# Replacements in a nanobody against a RelE/ParE family toxin

The target was a type II toxin-antitoxin system RelE/ParE family toxin from Planctomycetales.

Target sequence: MSRRVSLTDRARRQLDDAAEWWSKNRSAEQAERWADLFTQAILDLGESAQRQPRARESKSLPIELRELLFGLGKKPSHRALFAIRPDQVVVYAIRHVSQSDVGIDDL

Starting nanobody, numbered sequentially rather than by an antibody scheme: QVQLVESGGGLVQSGDSLRLSCTASGRTSSIYWMGWYRQAPGKRRELVADINDDGLPTYADSVKGRFTISRDNTKDTVYLQMNSLKPEDTAVYYCNALERRSFYEYWGKGTQVTVSS

Every structure and binding outcome described here was computed, not measured.

## Asn96Asp

The first mutant put aspartate in place of the nanobody's Asn96, a CDR3 residue that hydrogen-bonded to target Arg4. The replacement was expected to hurt, so asparagine stayed. Although an acid seems a natural partner for arginine, the complex could not be modelled reliably, which left the cause unclear.

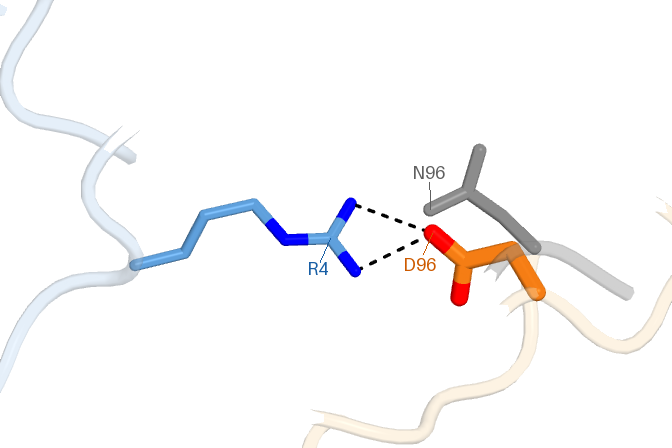
Asn96Asp beside target Arg4, with the old side chain gray, the new one orange and the target blue. The close-ups each come from a single predicted structure, whose polar contacts are dashed; the text goes by what most predictions agree on, which may be fewer bonds.

## Tyr32Phe

Tyr32 in CDR1 rested against target Leu43. Changing it to phenylalanine was expected to hurt greatly, and the mutant was dropped. No dependable binding arrangement emerged. Since the two residues differ only by a hydroxyl, that group may have mattered, though the contact with the leucine did not explain how.

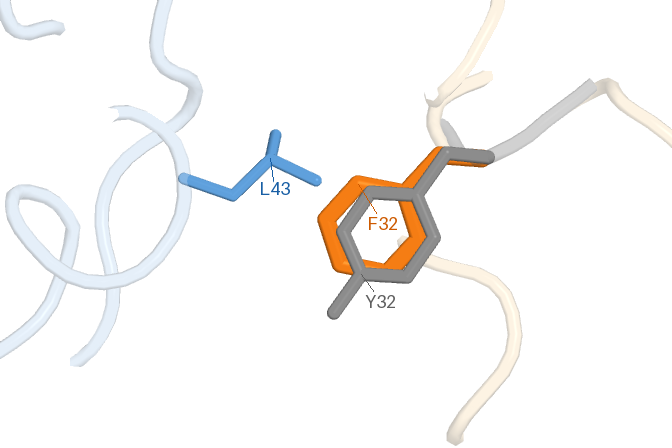
Tyr32Phe with target Leu43.

## Leu98Arg

Arginine replaced CDR3 Leu98, which lay against target Arg4. This was expected to hurt badly, and leucine was retained. The nanobody's placement became uncertain, perhaps because a long, positively charged side chain was a poor neighbour for another arginine.

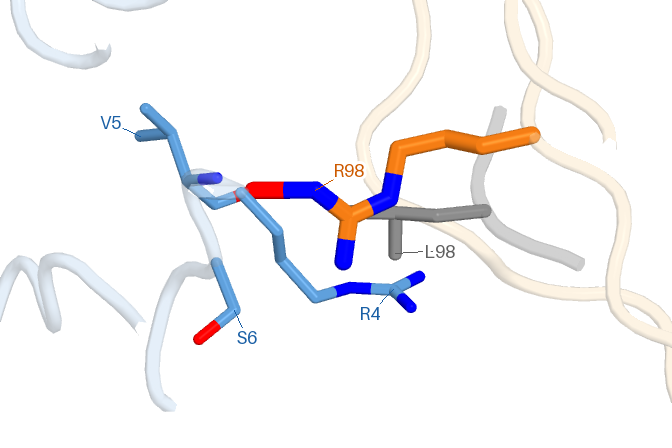
Leu98Arg with target Arg4, Val5 and Ser6.

## Tyr104Gln

CDR3 Tyr104, which packed against target Arg12, became glutamine. The predicted effect was about neutral, and the starting nanobody remained the best design so far. Glutamine formed a hydrogen bond to the same arginine, so one kind of contact apparently compensated for another.

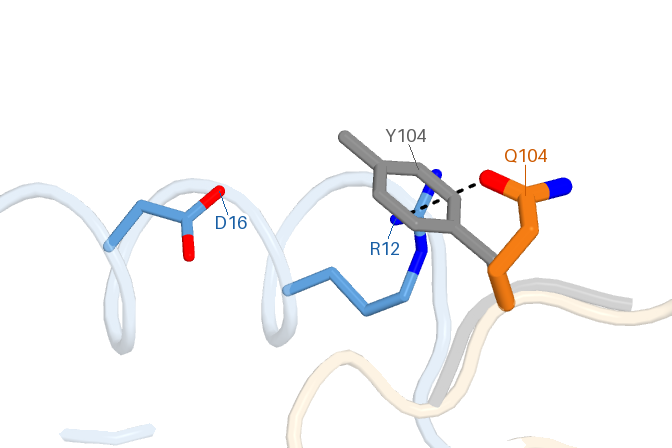
Tyr104Gln with target Arg12 and Asp16.

## Trp33Gln

In CDR1, Trp33 leaned on target Arg4 and was exchanged for glutamine. Expected to hurt, this replacement was not kept. Glutamine still touched the arginine, but nanobody Leu98 no longer packed against it. An aromatic ring at position 33 may have helped hold these side chains together.

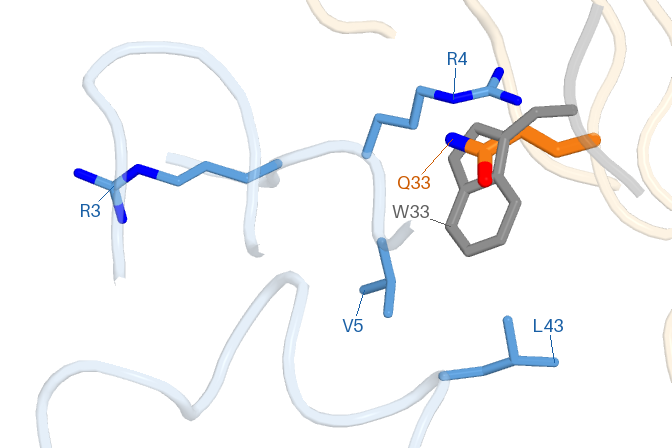
Trp33Gln with target Arg3, Arg4, Val5 and Leu43.

## Gly35His

Histidine was introduced at CDR1 Gly35, which only grazed target Arg4. The change was expected to hurt severely and was discarded. There was no trustworthy model of the complex, but a site occupied by glycine may simply have lacked room for a ring.

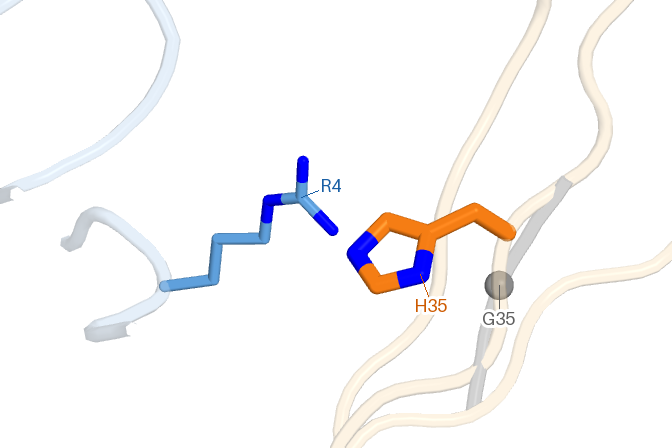
Gly35His with target Arg4.

## Asp50Asn

Asp50 in CDR2 formed a salt bridge with target Arg4. Its replacement by asparagine, similar in shape but uncharged, was expected to help, and this mutant became the best design so far. Asn50 made only marginal contact with the arginine, so the contacts did not account for the gain. Possibly the salt bridge had not repaid the cost of stripping water from a charged group.

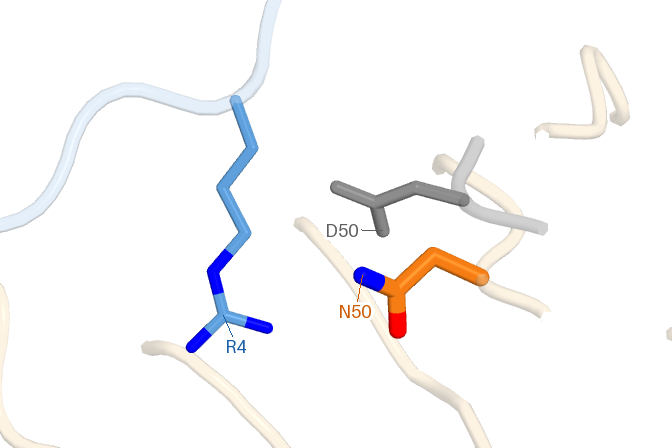
Asp50Asn with target Arg4.

## Leu98Pro

In the design carrying Asn50, nanobody Leu98 still lay against target Arg4 and was changed to proline. The prediction was that this would hurt greatly, so leucine stayed. No reliable complex was obtained. Proline restricts the backbone and lacks an amide hydrogen, either of which could have disturbed the base of CDR3.

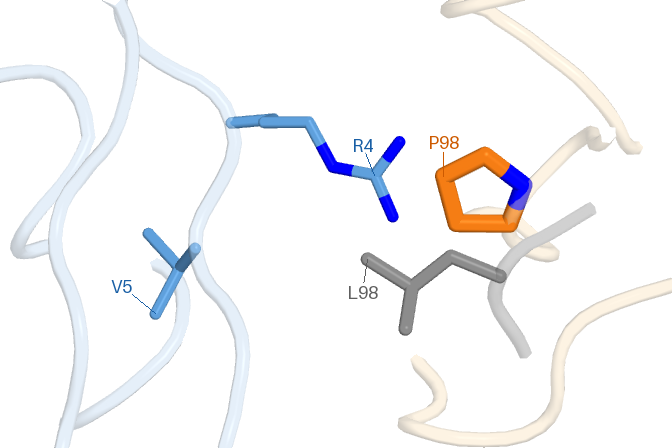
Leu98Pro with target Arg4 and Val5.

## Leu98Met

Methionine, another hydrophobic residue, next replaced the same leucine beside target Arg4. It too was expected to hurt badly and was set aside. The binding arrangement was again unresolved. Taken together, the arginine, proline and methionine mutants suggested a need for leucine's particular branched shape.

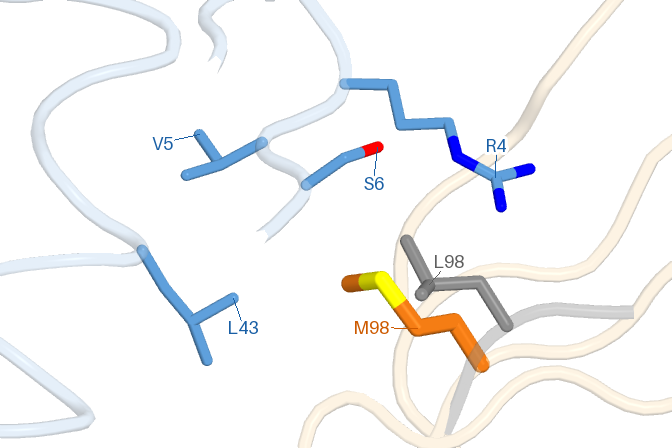
Leu98Met with target Arg4, Val5, Ser6 and Leu43.

## Asn96Ile

Nanobody Asn96, a hydrogen-bond partner of target Arg4, was changed to isoleucine. This mutant went no further, as the replacement was expected to hurt severely. Its contacts could not be assigned with confidence, but an isoleucine side chain cannot accept a hydrogen bond and probably left the arginine short of a partner.

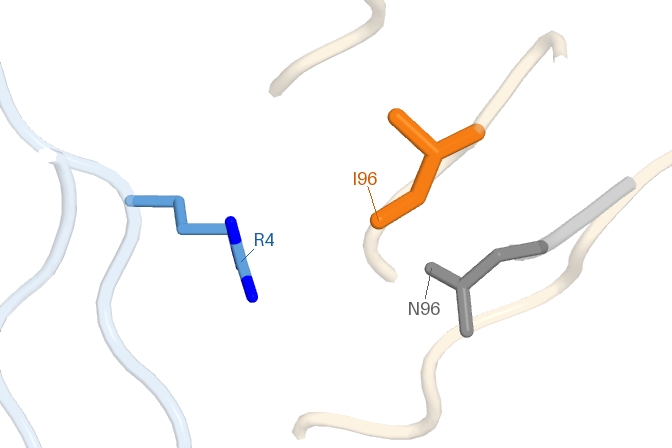
Asn96Ile with target Arg4.

## Trp33Tyr

Tyrosine replaced nanobody Trp33, whose contact was with target Arg4. The change was expected to help, and it joined Asn50 in the best design so far.

Tyr33 packed against target Arg4, Val5 and Leu43 and hydrogen-bonded to the backbone of that valine. Elsewhere in the nanobody, Asn50 gained a hydrogen bond to target Arg4, Arg100 gained one to target Gln40, and Phe103 settled against target Arg12. Tyrosine probably offered a combination that neither glutamine nor tryptophan could: a flat ring with a polar tip placed to reach the target's backbone.

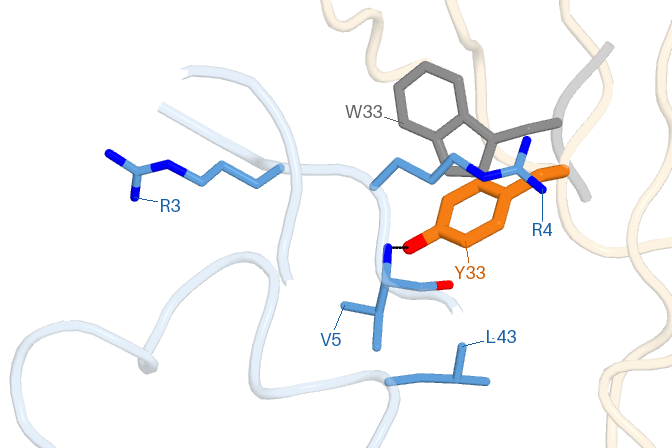
Trp33Tyr with target Arg3, Arg4, Val5 and Leu43.

## Asn96Ser

Serine was tried at nanobody Asn96, which still hydrogen-bonded to target Arg4. It was expected to hurt, and asparagine was kept. Ser96 scarcely reached the arginine, suggesting that the position needed sufficient length as well as polarity.

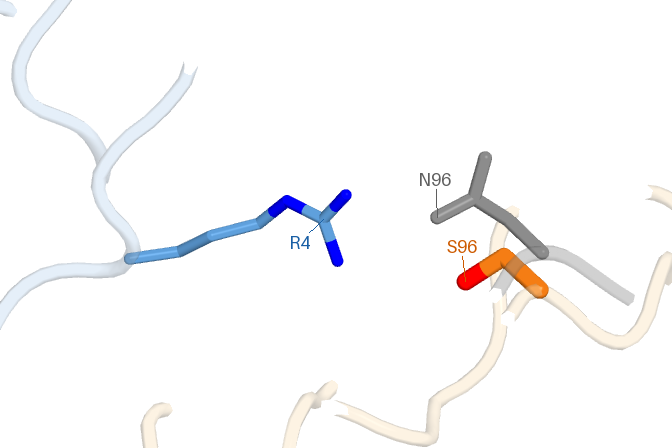
Asn96Ser with target Arg4.

## Arg100Trp

CDR3 Arg100, hydrogen-bonded to target Gln40, was replaced by tryptophan. Expected to help, this replacement was carried forward with Tyr33 and Asn50.

Trp100 lay against Thr39, Gln40 and Leu43 on a target helix, while nanobody Thr58 gained packing against target Ser2. Residues three or four apart share a face of a helix, and covering that face with a broad ring was probably worth more than the lost hydrogen bond.

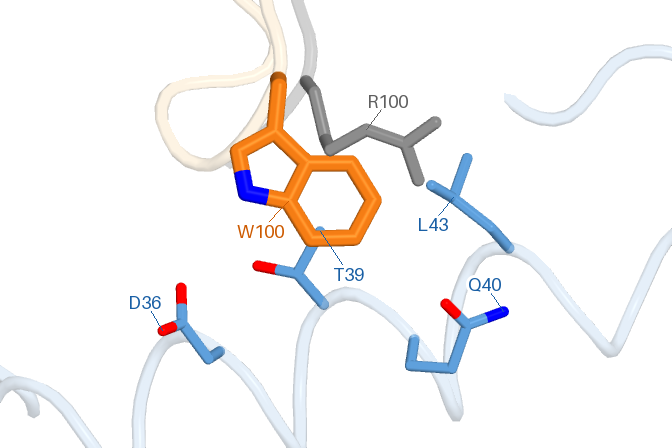
Arg100Trp with target Asp36, Thr39, Gln40 and Leu43.

## Asn96Asp alongside Tyr33, Asn50 and Trp100

Aspartate again replaced nanobody Asn96, whose hydrogen bond to target Arg4 had persisted. In this setting it was expected to hurt greatly, and it was not adopted. Asp96 formed a salt bridge with the arginine, but the nanobody's framework residue Tyr37 lost its hydrogen bond to that same side chain. With isoleucine and serine also disfavored, the likely requirement was a neutral amide that fitted among the arginine's other partners.

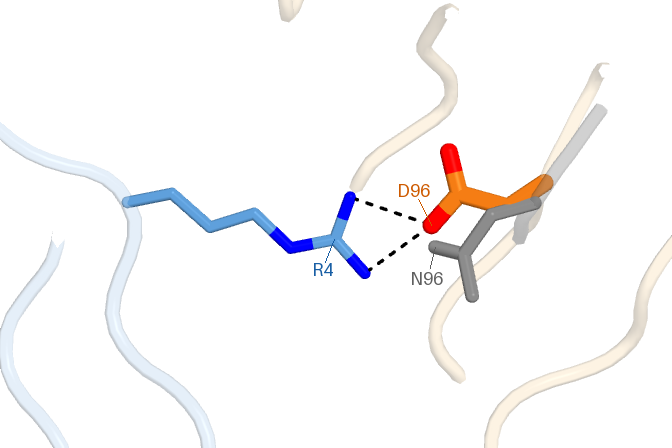
Asn96Asp with target Arg4.

## Tyr32Lys

Lysine took the place of nanobody Tyr32, which rested on target Leu43. The replacement was expected to hurt badly, so tyrosine remained. Lys32 had no stable contact with the target. Nanobody Tyr33 also lost both its packing and its hydrogen bond with target Val5, and nanobody Tyr37 lost its bond to target Arg4. Considered with the phenylalanine mutant, this suggested that the whole tyrosine, ring and hydroxyl, helped position CDR1.

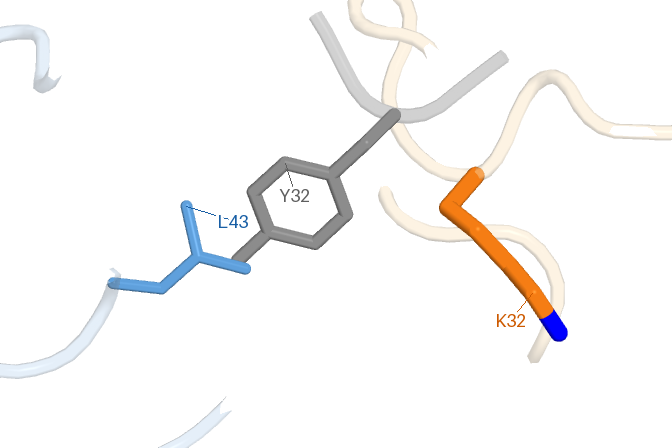
Tyr32Lys with target Leu43.

## Tyr33Trp

Nanobody Tyr33 touched target Arg4, Val5 and Leu43 and bonded to the valine's backbone. Restoring the original tryptophan was expected to hurt severely, and the reversal was rejected. The nanobody could no longer be placed with confidence. This supported the inferred fit of tyrosine and, because the loss exceeded the earlier gain, hinted that its value depended on the surrounding sequence.

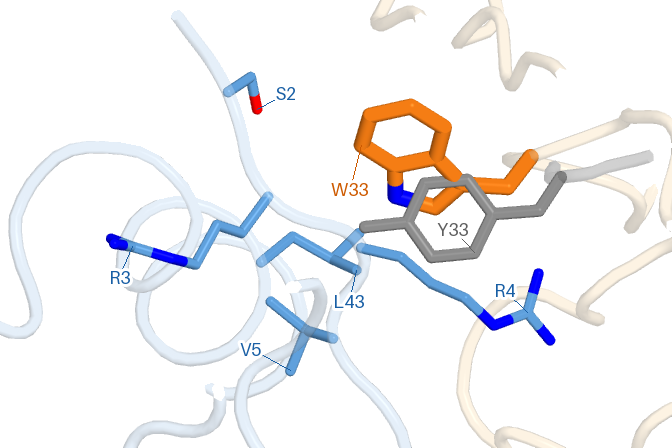
Tyr33Trp with target Ser2, Arg3, Arg4, Val5 and Leu43.

## Leu56His

CDR2 Leu56, which only brushed target Ser2 and Glu47, became histidine. The change was expected neither to help nor to hurt appreciably, and the best design so far kept leucine. His56 made no lasting target contact, consistent with a position that contributed little to the interface.

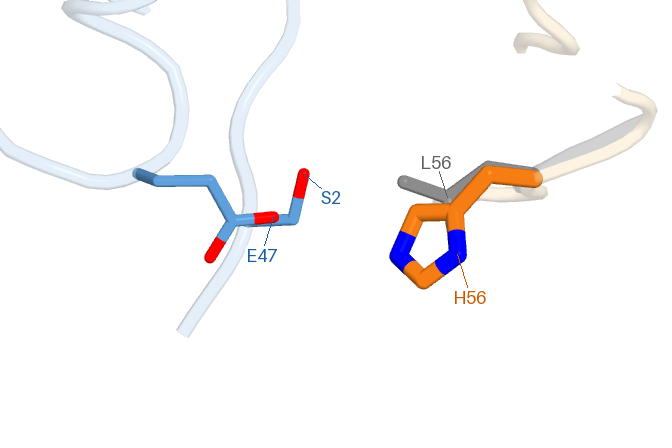
Leu56His with target Ser2 and Glu47.

## Trp33Tyr, Asp50Asn and Arg100Trp together

The best design overall carried Trp33Tyr, Asp50Asn and Arg100Trp. Together they were expected to help greatly relative to the starting nanobody, and the interface was modelled with confidence.

Final sequence: QVQLVESGGGLVQSGDSLRLSCTASGRTSSIYYMGWYRQAPGKRRELVANINDDGLPTYADSVKGRFTISRDNTKDTVYLQMNSLKPEDTAVYYCNALEWRSFYEYWGKGTQVTVSS

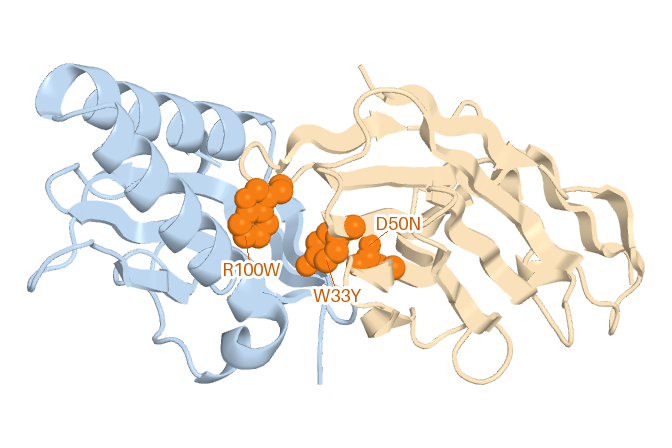
The whole final complex, with the target pale blue, the nanobody pale orange and the side chains from Trp33Tyr, Asp50Asn and Arg100Trp as orange spheres.

The predictions favored a binder that surrounded target Arg4 with mostly neutral partners. Nanobody Tyr37, Asn50 and Asn96 supplied hydrogen bonds, Tyr33 and Leu47 supplied packing, and Glu105 provided a salt bridge. Amides were preferred to acids at binder positions 50 and 96, and tyrosine at position 33 also reached the backbone of target Val5.

On the helical surface around target Leu43, the favored binder presented aromatic rings: Tyr32, Tyr33, Trp100 and Phe103. The last of these touched target Leu7, Arg12, Leu15, Thr39, Ile42 and Leu43, while nanobody Arg101 paired with target Glu32 and Asp36. Neither binder position 101 nor 103 was varied, so their importance was inferred from contacts alone.

Binder positions 56 and 104 each tolerated the one replacement tried. Elsewhere in the binder, the predictions favored keeping Tyr32, Asn96 and Leu98, avoiding a bulky residue at Gly35, and not adding negative charge merely because a target arginine lay nearby.